Designing a minibinder against a group-specific protein

This site posed a mixed chemical problem. Exposed aromatic and aliphatic side chains lay among many acidic ones, so a binder had to cover oily patches while leaving charged and polar groups with suitable partners. The target was a group-specific protein, possibly a single domain of it.

Target sequence: MITVDNYIDSIKANLEKHSDLLVGNLKNITTYNYFSEIDLLDFTAFIEPTNFEISIRMFSMDREANEVFYEGNDTTVFAGSVDVISDVTYYQLIDNSLDDFLDNFYEENYPAIYELEQKAFTDWFGQCWKKSGGDILSLPSFFVFHDDTKSYELKNNQWIDDEEKWS

Starting binder sequence: MRVRLKETEDGVIVNIFNGKGHSFSLPNEALGLYEPISVEEILELLEKEVDKIIEEEKLNESEKEFLYMKMKSLAQKIYILMRIKRKKQ

Structure prediction before any mutation:
Amino acid sequence: MITVDNYIDSIKANLEKHSDLLVGNLKNITTYNYFSEIDLLDFTAFIEPTNFEISIRMFSMDREANEVFYEGNDTTVFAGSVDVISDVTYYQLIDNSLDDFLDNFYEENYPAIYELEQKAFTDWFGQCWKKSGGDILSLPSFFVFHDDTKSYELKNNQWIDDEEKWS
Amino acid sequence: MRVRLKETEDGVIVNIFNGKGHSFSLPNEALGLYEPISVEEILELLEKEVDKIIEEEKLNESEKEFLYMKMKSLAQKIYILMRIKRKKQ
């Protein structure tokens, strides 16, 4: 029988299978020679809740929320964006169709279950970020869901509103 | 580029910020509140709207890819939100 607790525990267990890969990729990202026009880094999560997949891409951003690109000649300079991790399956249906899962479990627990999912993704990413040495980056760095009005500040382990981020 | 979804009583509003703001809305009826539609059908509606923005802003391939990735995620979220709305009626 599926419960909120065992669903969230399953998500956490599935995410942990990918932690070493995420840490390795984040460690590599900490070594980049970032273009001077970059003001912050956005690690954007793309959640596909009907496929139970998460992908994360890092975007180099200015304070006007534009992606920063480098068109100069120095091949050692980083700008733009890069995939951090792609198509990570965070849950697998057992004995249920997607419709049964939604009708008989997910919808009845919404919105609380959605908040618990976001916390699981955020805690996982934040832990991997710290393990990778991400705190050595001088650039402000955030974890963001695709449709959020707030961002998770990775160095300070707190959510902030966009007005604080882009000023 | 930032993308935000706002659920309203009458549908959804999608805001896209790329140096300037773009906004479009899709009504509950088009999103399958009364006659359910698939995730793929919702995605097609979203892609029609973002294609206009791509052309207007002359977005590069990276920006287009970002926007399509966002729409793929939003379509699935909207699908679930419409199921929840339908259940509350």

All structures and binding effects here were model predictions, and experiments might show otherwise. The 89-residue binder met the target mainly through its second helix, with help from its first strand. Every mutation was in the binder, and each variant was built on and compared with the running best, initially the starting design.

The first variant had lysine in place of both Glu65 and Ser73, and asparagine in place of Gln76, all in the second helix. Glu65 had grazed target Arg57, Ser73 had hydrogen-bonded to the backbone of target Ile47, and Gln76 had bonded to target Glu48 and the backbone of Thr50 and Asn51. Affinity was predicted to decrease. Lys73 paired with target Glu48 and Asp87, but the backbone bonds from positions 73 and 76 vanished, which may have outweighed the new salt bridges.

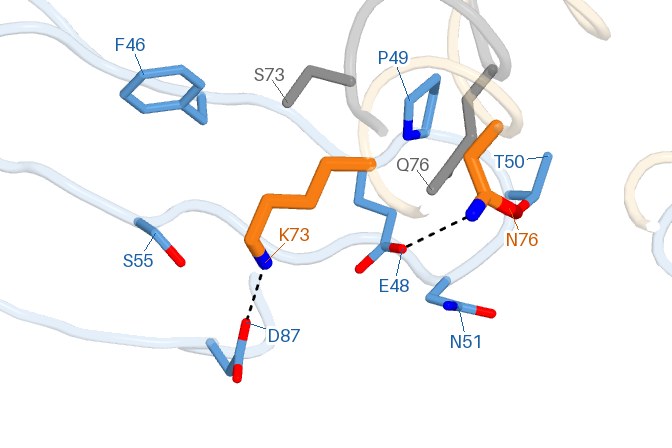
Asparagine in place of Gln76 and lysine in place of Ser73 near target Glu48, Thr50 and Asp87, with old side chains gray, new ones orange and target residues blue. Here and below, any dashes link polar atoms that lie close in one sampled model; only those that persist from model to model count as bonds in the text.

Next came lysine in place of both Arg4 and Phe66, and arginine in place of Gln76. Arg4, on the first strand, had paired with target Asp162, and Phe66 had rested against target Phe46 and Phe59. The set was a large predicted setback for binding. Lys4 lost the salt bridge, Arg76 lost the backbone bonds, and Lys66, though paired with target Glu67, sat near the positive Arg57. Trading a ring for a charge on an aromatic patch was plausibly costly.

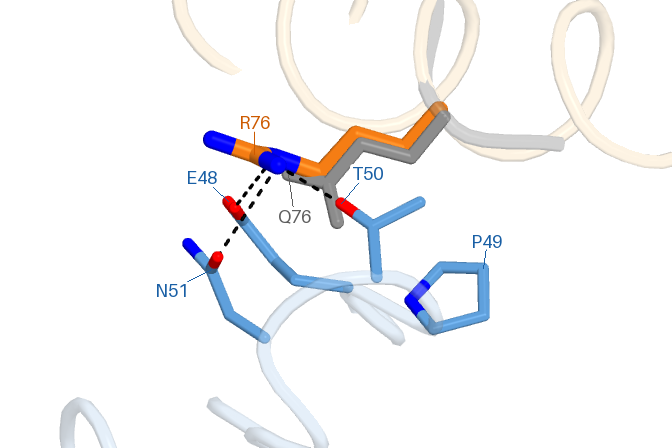
Arginine in place of Gln76 beside target Glu48, Pro49, Thr50 and Asn51.

Another variant tried isoleucine in place of Ser73 and leucine in place of Lys77, which had bonded to target Tyr114 and Asp147. The predicted outcome was essentially unchanged affinity, and the running best stayed. Both new side chains touched target His146, and Ile73 also met Phe46 and Ile47, so nonpolar packing may have offset the lost polar bonds.

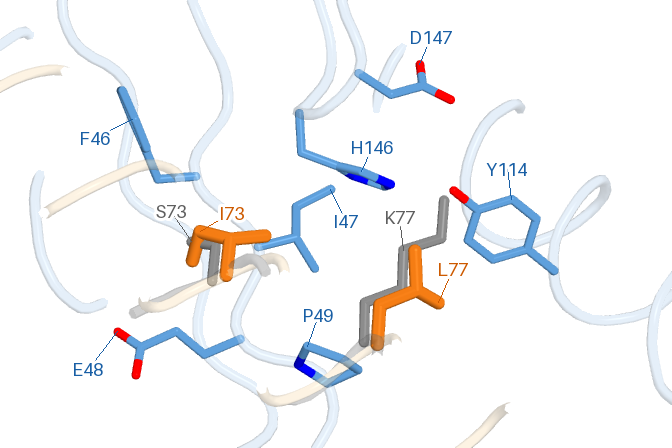
Isoleucine in place of Ser73 and leucine in place of Lys77 near target Phe46, His146 and Asp147.

In the first helix, alanine went in place of Val50 and asparagine in place of Asp51, neither of which had steadily touched the target. Affinity was expected to increase, and this became the running best. The new residues made no steady contact either, leaving the gain unexplained by the interface.

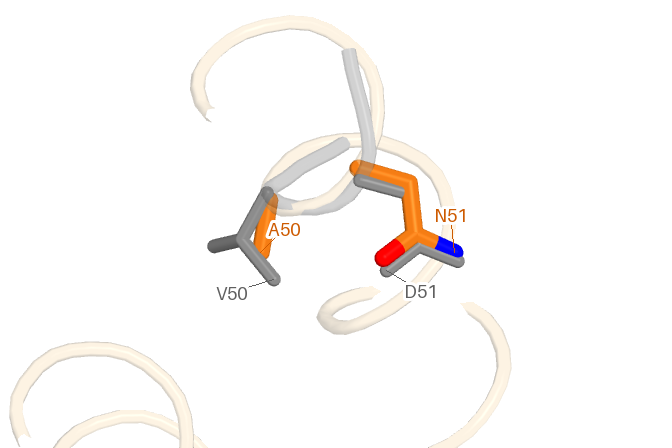
Alanine in place of Val50 and asparagine in place of Asp51, with no target residue near enough to draw.

Glutamate in place of Lys70, methionine in place of Lys72 and tryptophan in place of Ile80 followed. Lys70 had bonded to the backbone of target His146, Lys72 had paired with target Glu48, and Ile80 had nestled among target Pro49, Thr50, Leu102 and Tyr106. In the model, this was a severe setback. Met72 could form no salt bridge, and Trp80 left Pro49 and Thr50 for Tyr110. The indole may have been too bulky, and Glu70 brought negative charge to an acidic surface.

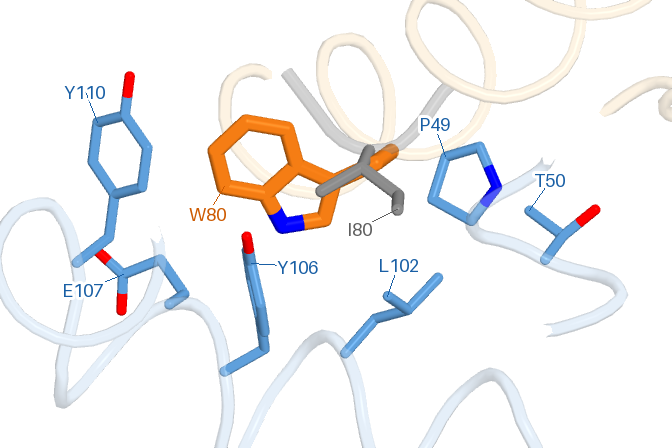
Tryptophan in place of Ile80 among target Pro49, Leu102, Tyr106 and Tyr110.

The next variant carried threonine in place of Val39, aspartate in place of Glu65 and arginine in place of Met69. Val39, in the first helix, and Glu65 had only brushed the target, while Met69 had lain against target Phe46 and Arg57. The prediction was a gain of affinity, and all three were carried forward. Thr39 and Asp65 made little or no contact. Arg69 kept Phe46 and added a salt bridge to target Asp83, a plausible benefit despite the nearby Arg57.

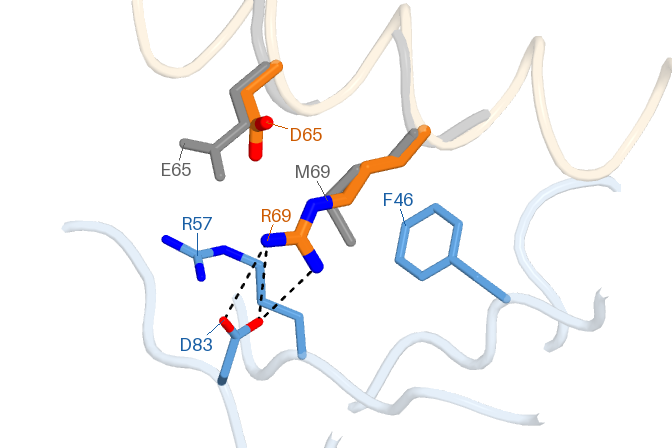
Arginine in place of Met69 and aspartate in place of Glu65, with target Phe46, Arg57 and Asp83.

Tyrosine was then put in place of both Arg4 and Gln76, with asparagine in place of Tyr79, which had leaned on target Thr50. Affinity was predicted to fall sharply. Tyr4 offered target Asp162 only a hydrogen bond, Asn79 scarcely reached the target, and Tyr76 lay against target Pro49 and Leu102. Losing the glutamine's hydrogen bonds probably contributed.

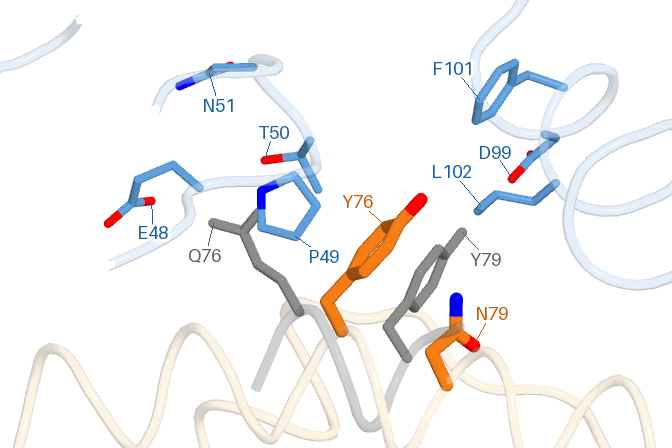
Tyrosine in place of Gln76 and asparagine in place of Tyr79 near target Pro49, Thr50 and Leu102.

Another set placed leucine in place of Arg2, which had paired with target Asp162, and arginine in place of both Lys70 and Lys72, the partners of target His146 and Glu48. It was a modelled setback for binding. Leu2 lost the salt bridge, Arg72 kept its own, and Arg70 bonded to the His146 side chain instead of its backbone. These modest shifts singled out no cause.

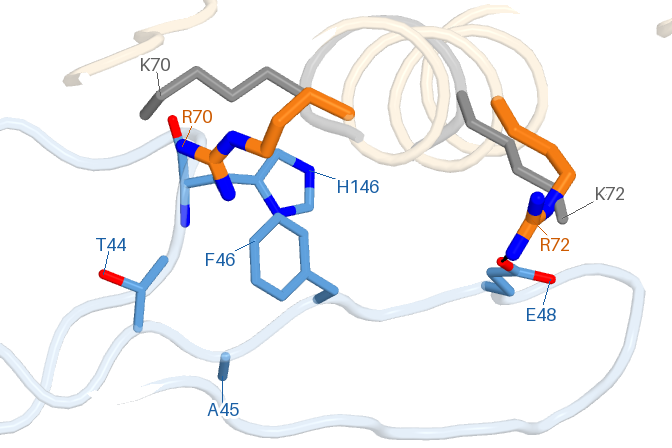
Arginine in place of Lys70 and Lys72 beside target Phe46, Glu48 and His146.

Valine in place of Ser62, tyrosine in place of Phe66 and glutamate in place of Leu81 were tried together. Ser62 had touched target Glu67 and Phe69, Phe66 the aromatic patch, and Leu81 target Tyr110. A loss of affinity was predicted. Tyr66 preserved the ring contacts, so the likelier causes were Val62, which lost both partners, and Glu81, which exchanged nonpolar packing for a hydrogen bond to Tyr110.

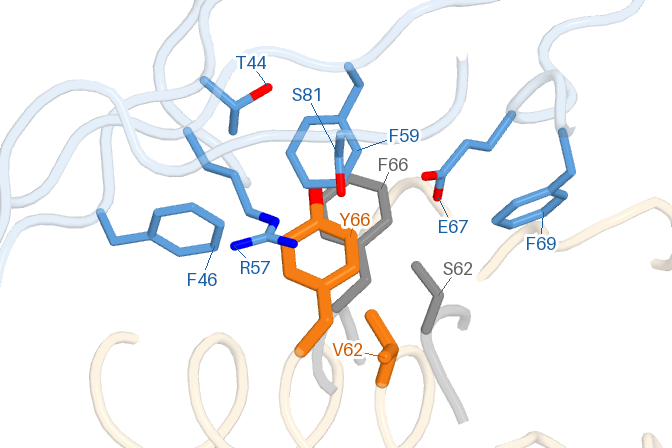
Tyrosine in place of Phe66 and valine in place of Ser62 near target Phe46, Phe59, Glu67 and Phe69.

Then came asparagine in place of His22, in the third strand, and serine in place of both Lys70 and Ala75. Of these, only Lys70 had steadily touched the target, at His146. Affinity was expected to rise, and the variant became the running best. Asn22 and Ser75 made no steady contact. Ser70 hydrogen-bonded to His146, while binder Val3 gained a backbone-to-backbone bond with that same residue. The smaller side chain may have let the first strand settle closer.

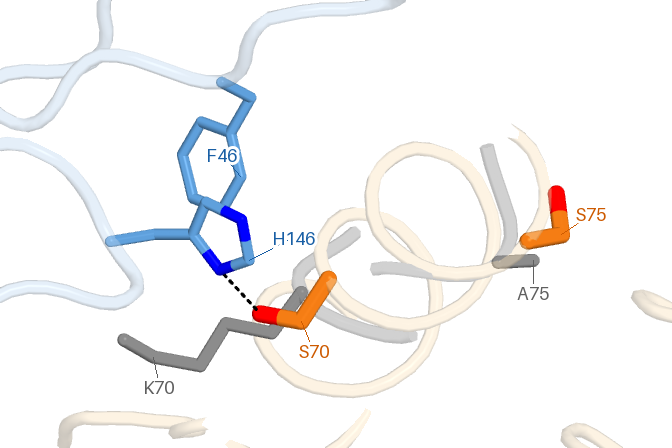
Serine in place of Lys70 and Ala75, with target Phe46 and His146.

The following variant had tyrosine in place of both Met1 and Phe66, and aspartate in place of Asn60. The loop residues Met1 and Asn60 had skimmed the target, while Phe66 now touched target Thr44, Phe46, Phe59 and His146. The change was neutral for predicted binding and was not kept. Tyr1 reached target Phe59 and Glu67, and Tyr66 bonded to the His146 backbone. The new bonds may merely have replaced bonds to water.

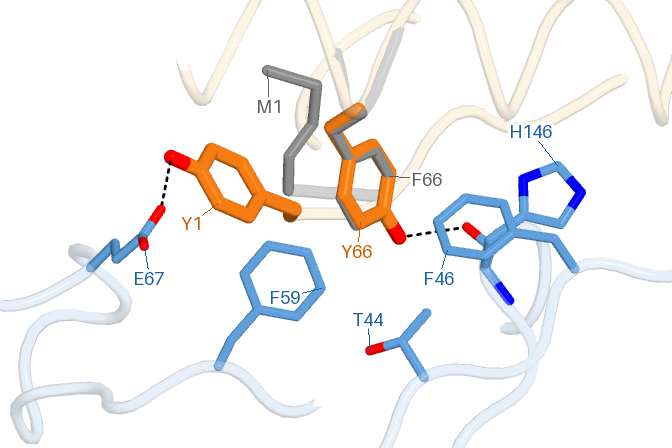
Tyrosine in place of Phe66 and Met1 near target Phe46, Phe59, Glu67 and His146.

Aspartate in place of Arg4, glutamate in place of Ser62 and arginine in place of Tyr79 came next. The old residues had bonded to target Asp162, Glu67 and Asp99, respectively. The computed outcome was lower affinity. Glu62 paired with target Arg57 and Arg79 with Asp99, but Glu62 also approached the negative Glu67, and Asp4 lost its salt bridge. Those mismatches probably outweighed the new pairs.

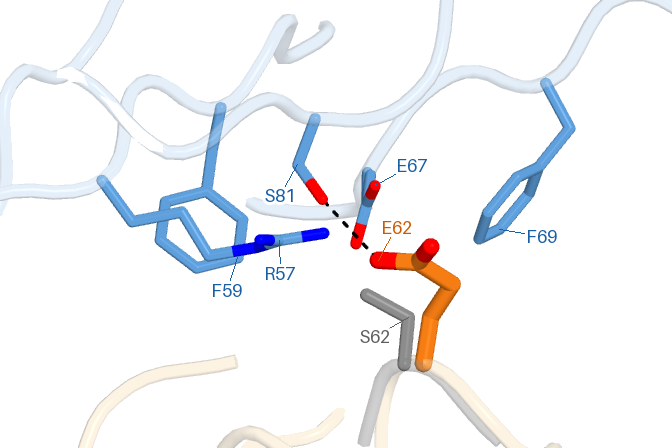
Glutamate in place of Ser62 among target Arg57, Glu67, Phe69 and Ser81.

A further variant had serine in place of Pro27, tyrosine in place of Phe66 and alanine in place of Ser75. Only Phe66, on the aromatic patch, had made steady contact. Affinity was expected to stay put, and the running best stood. Tyr66 again packed as phenylalanine had and bonded to the target His146 backbone, suggesting that either ring served.

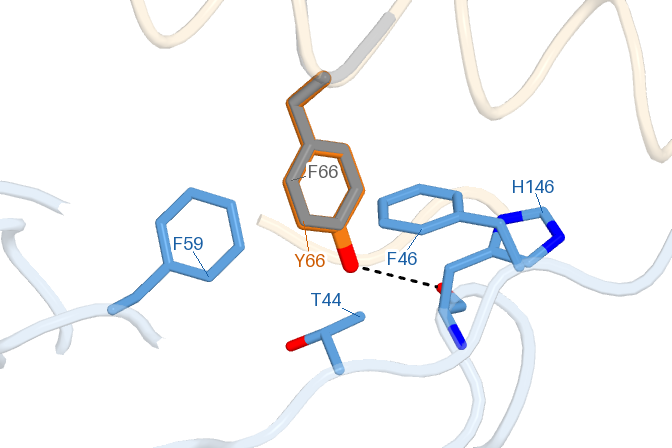
Tyrosine in place of Phe66 against target Thr44, Phe46, Phe59 and His146.

Leucine in place of Thr39 was combined with histidine in place of both Gln76 and Tyr79. Thr39 had grazed target Thr50, Gln76 had bonded to that loop, and Tyr79 had touched target Asp99 and Leu102. The set was neutral in the model and was not adopted. His79 gave up those contacts, but His76 retained bonds to the side chain and backbone of Thr50, perhaps preserving what mattered about the glutamine.

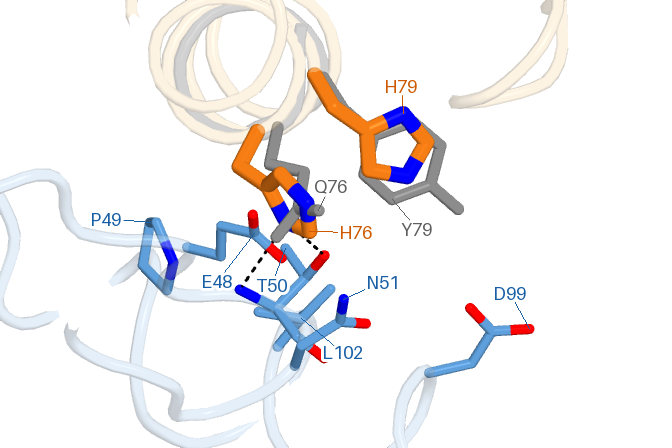
Histidine in place of Gln76 and Tyr79 near target Thr50, Asn51, Asp99 and Leu102.

Next were asparagine in place of Ser73, lysine in place of Leu74 and arginine in place of Tyr79. Ser73 and Leu74 had both rested on target His146, and Tyr79 on target Leu102. The prediction was a loss of affinity. Lys74 and Arg79 paired with target Asp147 and Asp99, but both serine hydrogen bonds to His146, from positions 70 and 73, disappeared. Disturbing the fit around that histidine may have been the cost.

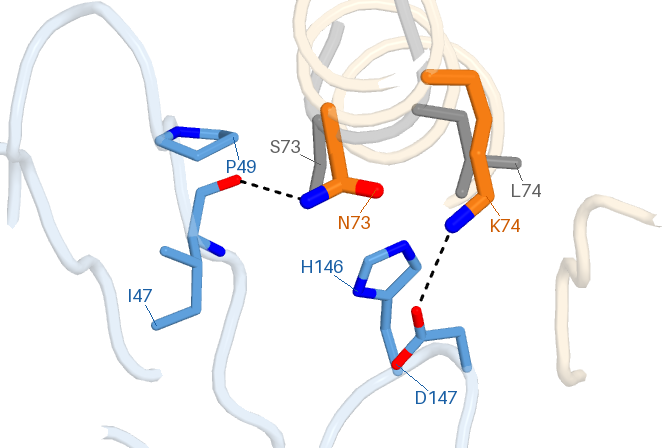
Asparagine in place of Ser73 and lysine in place of Leu74 near target Ile47, His146 and Asp147.

Tyrosine then went in place of Arg2, by now paired with target Asp42 and Asp162, and valine in place of Ile80, in its nonpolar pocket. Affinity was predicted to hold level, and neither was kept. Val80 retained target Pro49, Leu102 and Tyr106, while Tyr2 made no steady contact. Arg2's salt bridges were apparently dispensable, perhaps being offset by the nearby target Lys165.

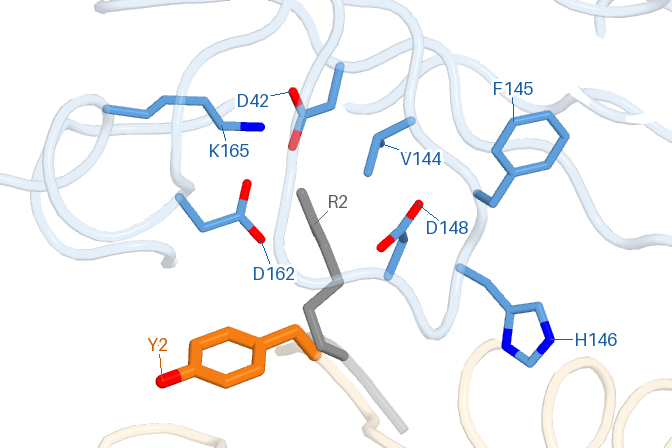
Tyrosine in place of Arg2, with target Asp42, Asp162 and Lys165.

Another variant put glutamate in place of both Arg69 and Ile84, and methionine in place of Gln76. Arg69 had paired with target Asp83, Gln76 had bonded to the Thr50 loop, and Ile84 had lain against target Glu107 and Tyr110. This was a major predicted setback. Glu69 lost the salt bridge, Met76 made only nonpolar contacts, and Glu84 faced the like charge of Glu107. Any of these could have contributed.

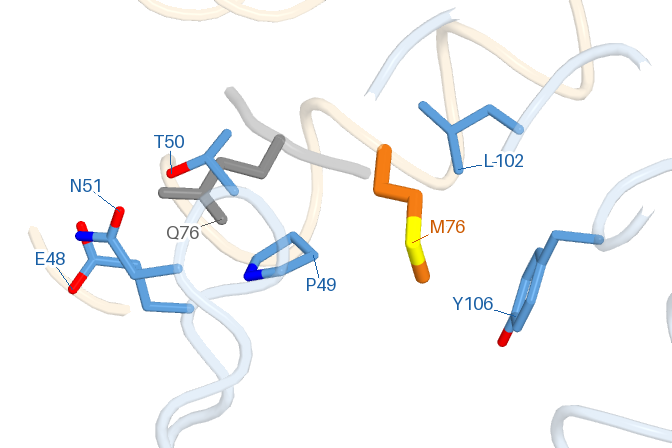
Methionine in place of Gln76 near target Pro49, Thr50, Leu102 and Tyr106.

The best design overall carried Asn22, Thr39, Ala50, Asn51, Asp65, Arg69, Ser70 and Ser75. It was predicted to bind far better than the start, with a confidently modelled interface.

Final binder sequence: MRVRLKETEDGVIVNIFNGKGNSFSLPNEALGLYEPISTEEILELLEKEANKIIEEEKLNESEKDFLYRSMKSLSQKIYILMRIKRKKQ

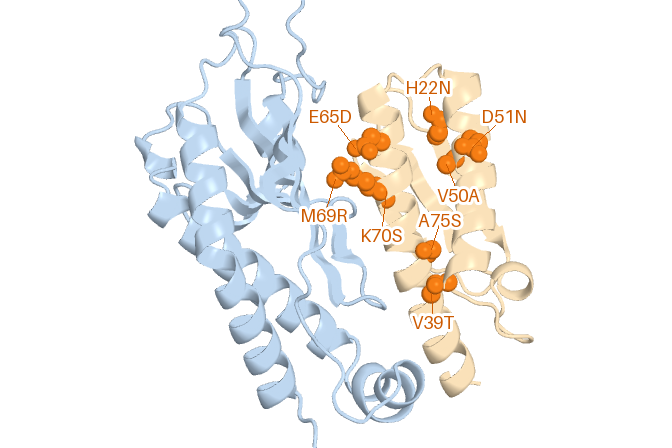
The whole final complex, with the target pale blue, the binder pale orange and side chains that differ from the start as orange spheres.

The predictions favored a binder with phenylalanine or tyrosine at position 66 over target Phe46 and Phe59, a compact branched side chain at 80 against target Leu102 and Tyr106, and nonpolar residues at 81 and 84 on target Tyr110. They favored glutamine or histidine at 76, bonded to the target Thr50 backbone, and serines at 62 and 70 beside target Glu67 and His146. Arginines at 4 and 69 suited target Asp162 and Asp83, while binder Arg83 and Lys87, never varied, met the acidic target helix around Glu107.

Because mutations came in groups, each preference remained an inference. The predictions argued against acids beside target carboxylates, charges on nonpolar patches, extra bulk at position 80, and giving up the backbone hydrogen bonds at position 76, even for a new salt bridge.